The target was a bacterial DUF6883 domain-containing protein.

Target sequence: MQLPNASAAIVDRAKLTDYCLNPEHPRGRHKARVFAAVLGLGPADADMLQRALIEAAQDYEAVPTGTNAFGELYTIDFPLSGPRGRATIRSNWIAPRGEKRPRFVTCYLREAESSTRLS

Starting nanobody sequence, numbered sequentially along the chain: QVQLQESGGGLVQPGSSLRLSCAASGFMFEYHNLHWVRQAPGKGPEWVSIIEAFSGATNYATSVKGRFSISRDNPSKTLYLQMNSLRPEDSAVYYCAREPLALREASVEELMRKYRGQGTQVTVSS

In silico complex, binder last:
């Protein structure tokens, strides 16, 4: 399904500069360092990542992942290229109750399933 | 406002050269892979060439390889196609196209539907 009201989606740039792409963030730094290592993307690329997230919200399938006290939750997976390569990005979104516009929550490189040698 | 405006087409004889330009605005030009696509009357769209955003790597359809050269100038936000040794089968409307940042395998049909300019006519006729 498509993210509800996807064309009006909100992506707060500060979430990208201060968390998703911040290699020094106390909790997010390991995921941010994967952005840098795999794609070559850092805080200076926040505007590009913001635009890519807005594109993905409109162009990719949103998978409902449940609800919480604040609204309905969705995941959108999309490919992204950078100077070092390409990867699949997992982005998390909320459609808040009482609000029209869905909001970006966070994103990171999606890990492949770790089952390759167990067969 | 995303805009792509192709120019430089015309009527030329076989063996001639033309240089197409694509002036871009309204988006972060330097982050996008860029394509040339063409469509002749009564035919489906045909992918012509790509230039990658970061590496600058180029690739071409086999029908034009060795004759056409794609280039970009990020400061001026302009994409080019140098077409040498033109043949009658190169006659088409030529479009530049912007590959989306949230990359998926965009087909030539998707590029033509969503991400192209208005086109410029190239006619190669004796």
């Amino acid at each position: 399904m498509q993210l509800p009201n996807a064309s009006a989606a909100i992506v707060d740039r500060a979430k990208l500069t201060d968390y998703c792409l911040n290699p020094e963030h106390p909790r997010g730094r390991h995921k941010a360092r994967v952005f840098a290592a795999v794609l070559g993307l850092g805080p200076a690329d926040a505007d590009m990542l913001q635009r890519a997230l807005i594109e993905a919200a409109q162009d990719y399938e949103a998978v409902p992942t449940g609800t919480n006290a604040f609204g309905e939750l969705y995941t959108i997976d999309f490919p992204l290229s950078g100077p070092r390569g390409r990867a699949t990005i997992r982005s998390n979104w909320i459609a808040p109750r009482g609000e029209k516009r869905p909001r970006f929550v966070t994103c990171y490189l999606r890990e492949a399933e770790s089952s390759t040698r167990l067969s | 406002q995303v805009q792509l405006q192709e120019s430089g087409g015309g009527l030329v004889q076989p063996g001639s050269s033309l240089r197409l330009s694509c002036a871009a605005s309204g988006f972060m030009f330097e982050y996008h892979n860029l394509h040339w696509v063409r469509q002749a009357p009564g035919k489906g769209p045909e992918w012509v060439s790509i230039i990658e955003a970061f590496s600058g790597a180029t690739n071409y359809a086999t029908s034009v390889k060795g004759r056409f050269s794609i280039s970009r100038d990020n400061p001026s936000k302009t994409l080019y196609l140098q077409m040498n040794s033109l043949r009658p089968e190169d006659s088409a409307v030529y479009y530049c196209a912007r590959e989306p940042l949230a990359l998926r395998e965009a087909s030539v049909e998707e590029l033509m539907r969503k991400y192209r300019g208005q086109g410029t006519q190239v006619t190669v006729s004796s």

All structures and outcomes described here came from computation, with no affinity measured in the laboratory.

## Variant 1: M28->L and A57->K

With M28->L in CDR1 and A57->K in CDR2, predicted affinity was higher than for the starting nanobody. The binder's M28 had rested against D47, M48 and R51 on a target helix, and the shorter leucine kept D47 and M48 while giving up R51. Binder position 57 made no lasting contact as either alanine or lysine.

Leucine may have covered this patch with less flexibility to lose on binding, but the contacts did not show which mutation was responsible. Both were carried forward, and this variant became the current lead.

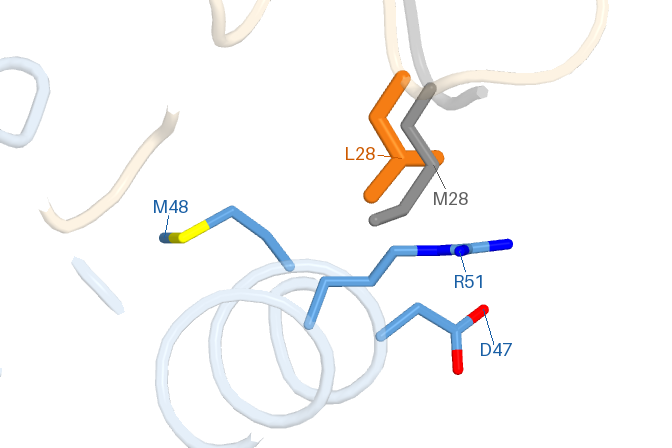
M28->L beside target D47, M48 and R51, with the old side chain in gray, the new one in orange and target residues in blue. Each close-up shows one of several predicted models, with close polar atoms joined by dashes; the discussion ignores those that don't recur across predictions.

## Variant 2: P100->R and R104->P

The CDR3 mutations P100->R and R104->P were expected to reduce affinity relative to the current lead. P100 had only grazed target E55, whereas R100 lay against target E55 and D59 and formed a salt bridge with the latter. R104 had leaned on target P79, near the like-charged target R86, and the proline replacing it met target Y60 instead.

Gaining a salt bridge and removing a possible repulsion would ordinarily look favorable, so the cost may have lain in the backbone. Proline restricts the shapes a loop can take, and this pair removed one and introduced another. Neither mutation was kept.

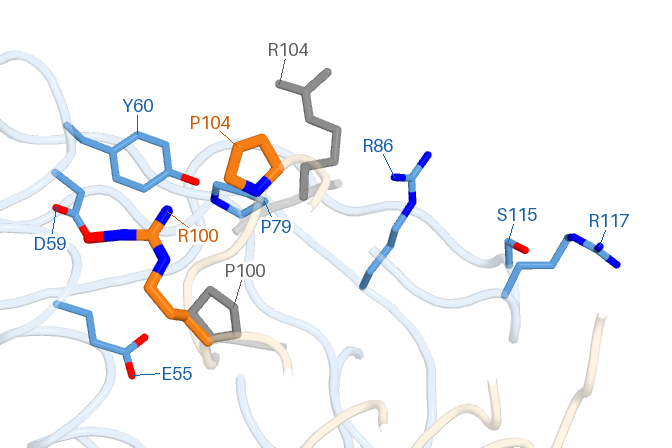
P100->R and R104->P, with target residues including E55, D59, Y60, P79 and R86.

## Variant 3: R98->Y and L101->H

Combining R98->Y with L101->H, both in CDR3, made the modelled interaction much weaker. In the current lead, R98 made only marginal contact with target E55. L101 was far more involved, nestling among target M48, R51 and A52 and making a backbone hydrogen bond to E55.

The variant could not be placed reliably on the target, so its new contacts were unknown. A polar histidine plausibly suited this largely nonpolar patch less well than leucine, although R98->Y could also have contributed. The pair was dropped.

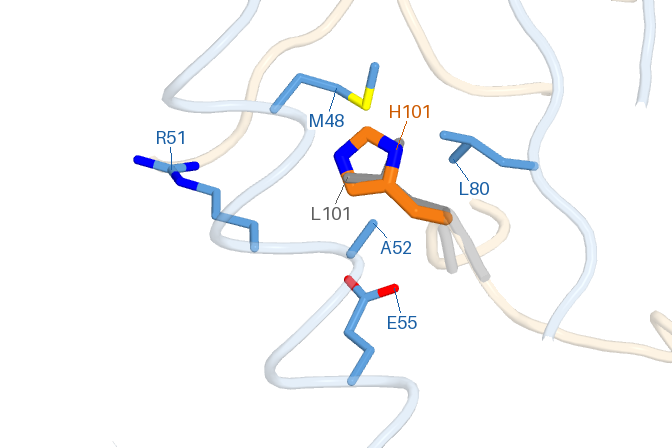
L101->H among target M48, R51, A52, E55 and L80.

## Variant 4: G26->Y

G26->Y in CDR1 was predicted to be neutral. Neither the glycine nor the tyrosine held a persistent contact with the target. The position apparently had room for a large aromatic ring but offered it no binding partner, and the current lead retained glycine.

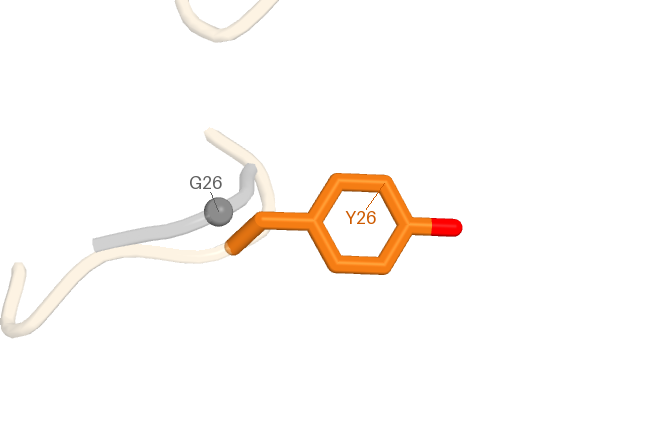
G26->Y, with no target residue near enough to be drawn.

## Variant 5: L28->M and L103->A

Predicted affinity stayed about the same with L28->M in CDR1 and L103->A in CDR3. The restored methionine again reached target R51 as well as D47 and M48. L103 had brushed target Y60 and P79, while A103 made a backbone hydrogen bond to target R86. The binder's R104 also gained a backbone hydrogen bond to target Y60.

The added contacts therefore brought no net benefit. They may have been worth little, or the two mutations may have offset each other. Neither was adopted.

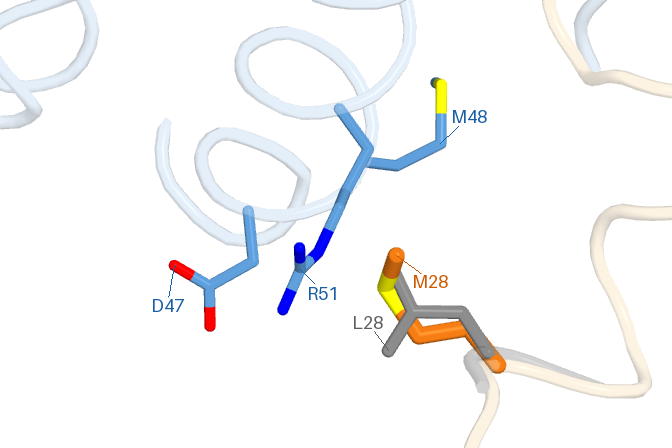
L28->M next to target D47, M48 and R51.

## Variant 6: Y31->H and L103->Y

Y31->H in CDR1, together with L103->Y in CDR3, was predicted to be strongly deleterious. Y31 had hydrogen-bonded to target D45 and lain against both D45 and M48, while L103 had only skimmed target Y60 and P79. No dependable binding arrangement emerged for the variant.

Histidine is shorter than tyrosine and lacks its hydroxyl, so it may have failed to reach target D45. Alternatively, a bulky ring at binder position 103 may have crowded the loop. The two effects could not be separated, and both mutations were discarded.

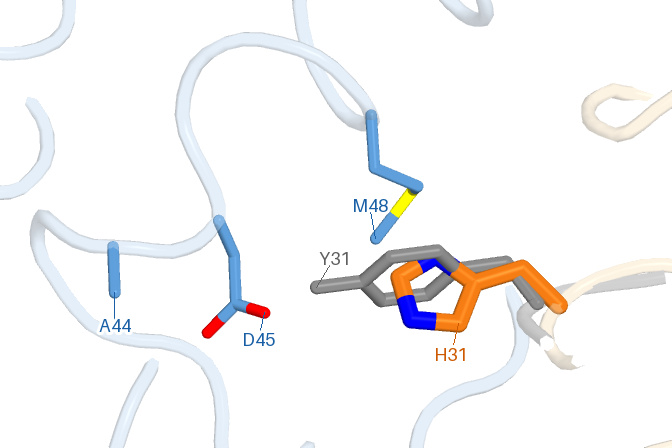
Y31->H near target A44, D45 and M48.

## Variant 7: P100->N and L101->I

With P100->N and L101->I in CDR3, predicted affinity was far lower. P100 had scarcely met target E55, but it directly preceded the leucine that sat on target M48, R51 and A52. The variant's position on the target was too uncertain for contacts to be assigned.

Isoleucine is about as hydrophobic as leucine but branches closer to the backbone, which could have spoiled the fit against the helix. Losing the proline could also have loosened the loop. The current lead was unchanged.

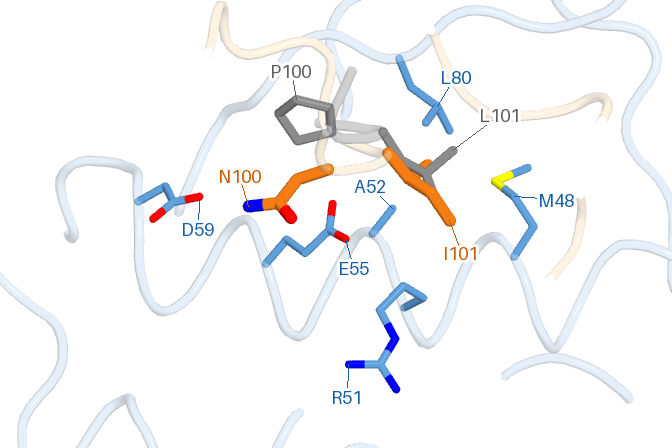
P100->N and L101->I, with target M48, R51, A52, E55, D59 and L80.

## Variant 8: R104->Q and E105->N

The CDR3 pair R104->Q and E105->N was expected neither to help nor to hurt. Glutamine lost the arginine's packing against target P79 and removed the positive charge near target R86, which it touched only lightly. N105 gave up the faint contact between E105 and target R117, and the binder's L103 settled against that arginine instead.

Neither charged side chain seemed essential, though lost packing and relieved repulsion might have cancelled out. The mutations were not carried forward.

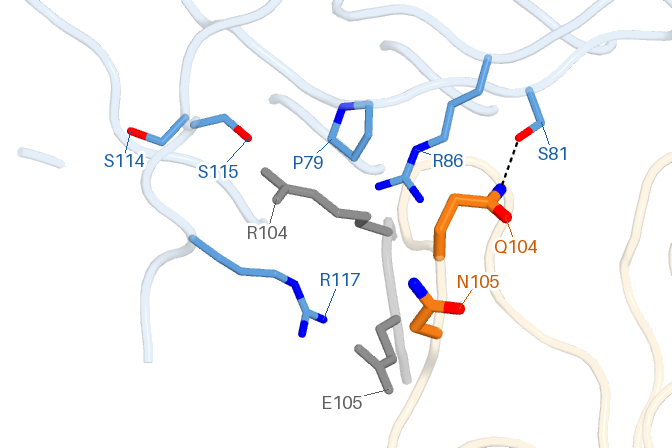
R104->Q and E105->N, with target residues including P79, S81, R86 and R117.

## Variant 9: L101->R

On its own, L101->R in CDR3 weakened the modelled interaction. The nanobody adopted a different pose, in which R101 made just a glancing contact with target P79. The leucine's packing against target M48, R51 and A52 was gone, as was its backbone hydrogen bond to E55.

A long, positively charged side chain was probably a poor match for a nonpolar patch bordered by target R51, even with the acidic E55 nearby. This variant showed an effect of position 101 in isolation, and leucine stayed.

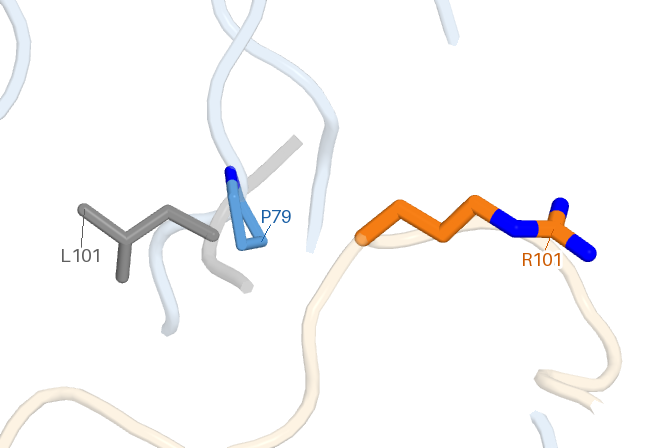
L101->R and target P79, with the old binder laid onto the new pose.

## Variant 10: L28->A

L28->A in CDR1 was expected to reduce affinity sharply. Leucine had covered target D47 and M48, whereas alanine kept no stable contact with the target.

A lone methyl group was presumably too short to reach the helix. Because nothing else was mutated, the result suggested that side-chain bulk at binder position 28 was an important part of the interface. The current lead kept L28.

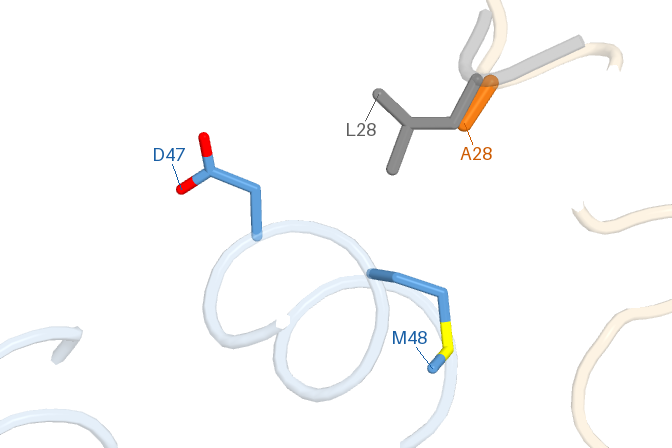
L28->A beside target D47 and M48.

## Variant 11: L28->T and L101->I

The modelled interaction became much weaker when L28->T in CDR1 was paired with L101->I in CDR3. The two leucines had shared target M48, with L28 also meeting target D47 and L101 meeting R51, A52 and E55. The prediction gave no trustworthy placement for the variant.

Both replacements branch at the beta carbon, and threonine is also smaller and more polar than leucine, so both holds on the helix may have suffered. L101->I had now appeared in two large losses, but never alone, which left its own share uncertain. Both mutations were rejected.

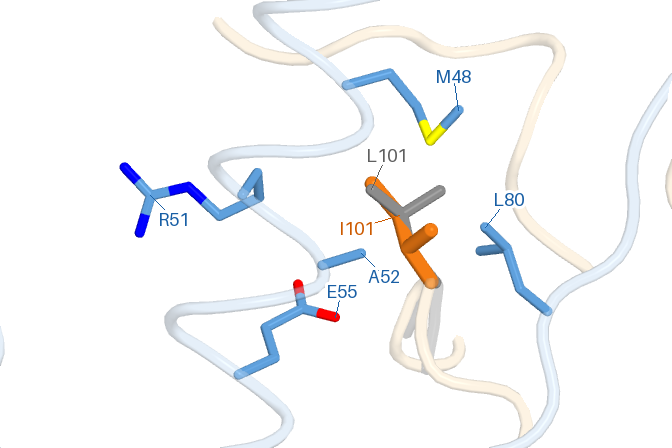
L101->I with target M48, R51, A52, E55 and L80.

## Variant 12: L34->M and E105->P

L34->M in CDR1 and E105->P in CDR3 left predicted affinity essentially unchanged. Binder position 34 did not engage the target with either side chain. Proline lost the light touch of E105 on target R117, while the binder's L28 picked up packing against target R51.

As in variant 8, the glutamate appeared dispensable, and here even a backbone-restricting replacement was accommodated. The current lead stayed as it was.

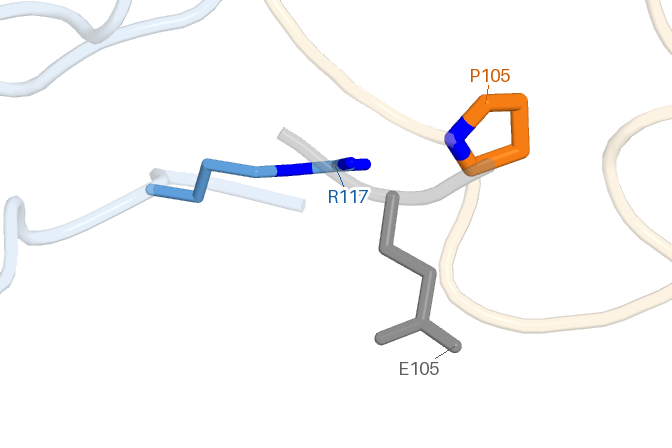
E105->P near target R117.

## Variant 13: L28->H and L101->Y

L28->H in CDR1 and L101->Y in CDR3 were together expected to hurt binding. H28 kept the contacts with target D47 and M48 and added R51. Y101 retained those with target M48, R51 and A52, along with the backbone hydrogen bond to E55, and also packed against E55.

Elsewhere in the binder, G26 gained a backbone hydrogen bond to target R51, and R98 formed a salt bridge with target E55. The binder's A102 came to rest on target Y60 but lost its backbone hydrogen bond to E55.

A more extensive set of contacts thus accompanied lower predicted affinity. The rings may have nudged CDR3 out of its preferred position, with the lost hydrogen bond as one sign, although neither mutation could be singled out. The pair was set aside.

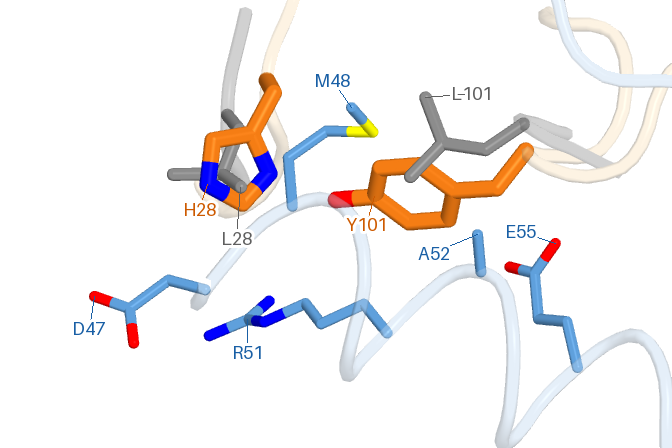
L28->H and L101->Y along target D47, M48, R51, A52 and E55.

## Variant 14: F54->N

The single CDR2 mutation F54->N was predicted to be highly deleterious. F54 had lain against target G82 and P83, apart from the helix held by the two leucines. With asparagine, the nanobody had no well-defined position on the target.

Glycine leaves the backbone accessible and proline presents a nonpolar ring, a combination that suits a flat aromatic side chain. The small, polar asparagine probably could not replace that anchor, and F54 was retained.

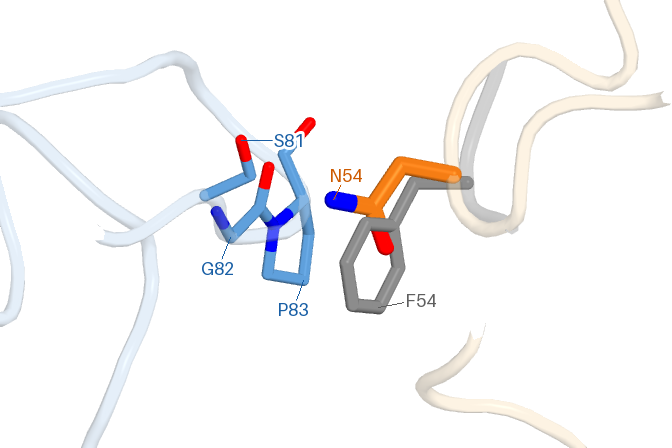
F54->N beside target S81, G82 and P83, with the variant laid onto the earlier design's pose.

## Variant 15: L103->V

L103->V in CDR3 was expected to enhance affinity. Like leucine, valine only brushed target Y60 and P79, and it added a similarly light contact with target R86. The firmer gains came from its neighbors in the binder, as L101 now packed against target E55 and R104 against target R86.

The smaller, beta-branched side chain may therefore have acted indirectly, letting the surrounding loop sit closer to the target. The mutation was carried into the current lead.

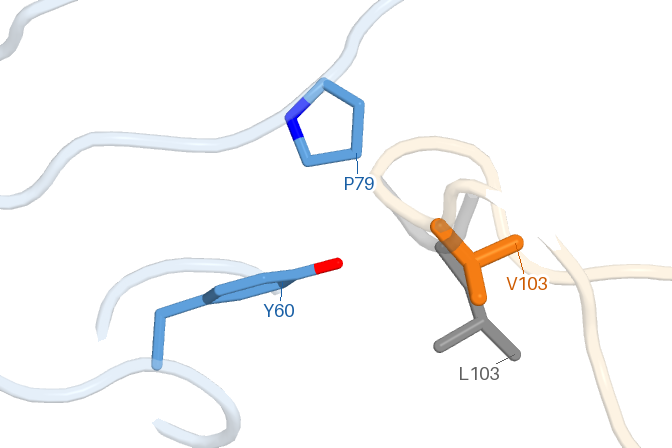
L103->V near target Y60 and P79.

## The resulting design

Variant 15 was the best design overall, carrying M28->L, A57->K and L103->V. Its predicted affinity was much higher than that of the starting nanobody, although its interface was modelled with only moderate confidence.

Final sequence: QVQLQESGGGLVQPGSSLRLSCAASGFLFEYHNLHWVRQAPGKGPEWVSIIEAFSGKTNYATSVKGRFSISRDNPSKTLYLQMNSLRPEDSAVYYCAREPLAVREASVEELMRKYRGQGTQVTVSS

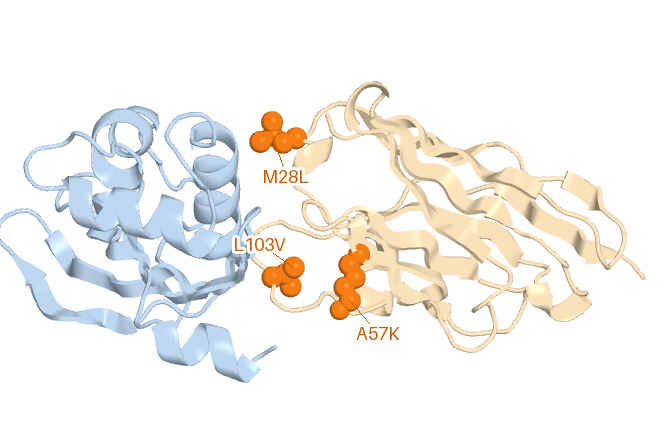
The whole final complex, with the target in pale blue, the binder in pale orange and the side chains that differ from the start as orange spheres.

## What the predictions favored

The predictions favored nonpolar packing on the target helix around M48, supplied by leucines at binder positions 28 and 101. Position 28 needed enough length to reach target D47 and M48, and methionine also made those contacts. At position 101, every variant that replaced leucine had lower predicted affinity, although only arginine was tried alone. Backbone hydrogen bonds from binder L101 and A102 to target E55, and from A102 to target Y60, held the same stretch of CDR3 in place.

The preferred design also placed an aromatic ring, binder F54, on target G82 and P83, and used binder Y31 to hydrogen-bond to target D45 while covering M48. The evidence was firmer for F54, since Y31 was changed only in a pair. Valine was favored over leucine at binder position 103, while K57 had no demonstrated role of its own. Variants at positions 26, 34 and 105, including one with glutamine at 104, made little difference.

The clearest changes to avoid were alanine at binder position 28, asparagine at 54 and arginine at 101, each predicted to be deleterious by itself. Paired mutations also argued for caution in replacing P100, R98 or Y31, and in placing threonine or histidine at 28, tyrosine at 103 or proline at 104. New salt bridges to target E55 or D59 did not rescue the variants that made them, so the predictions favored preserving the nonpolar anchors and the fit of CDR3 over simply adding contacts.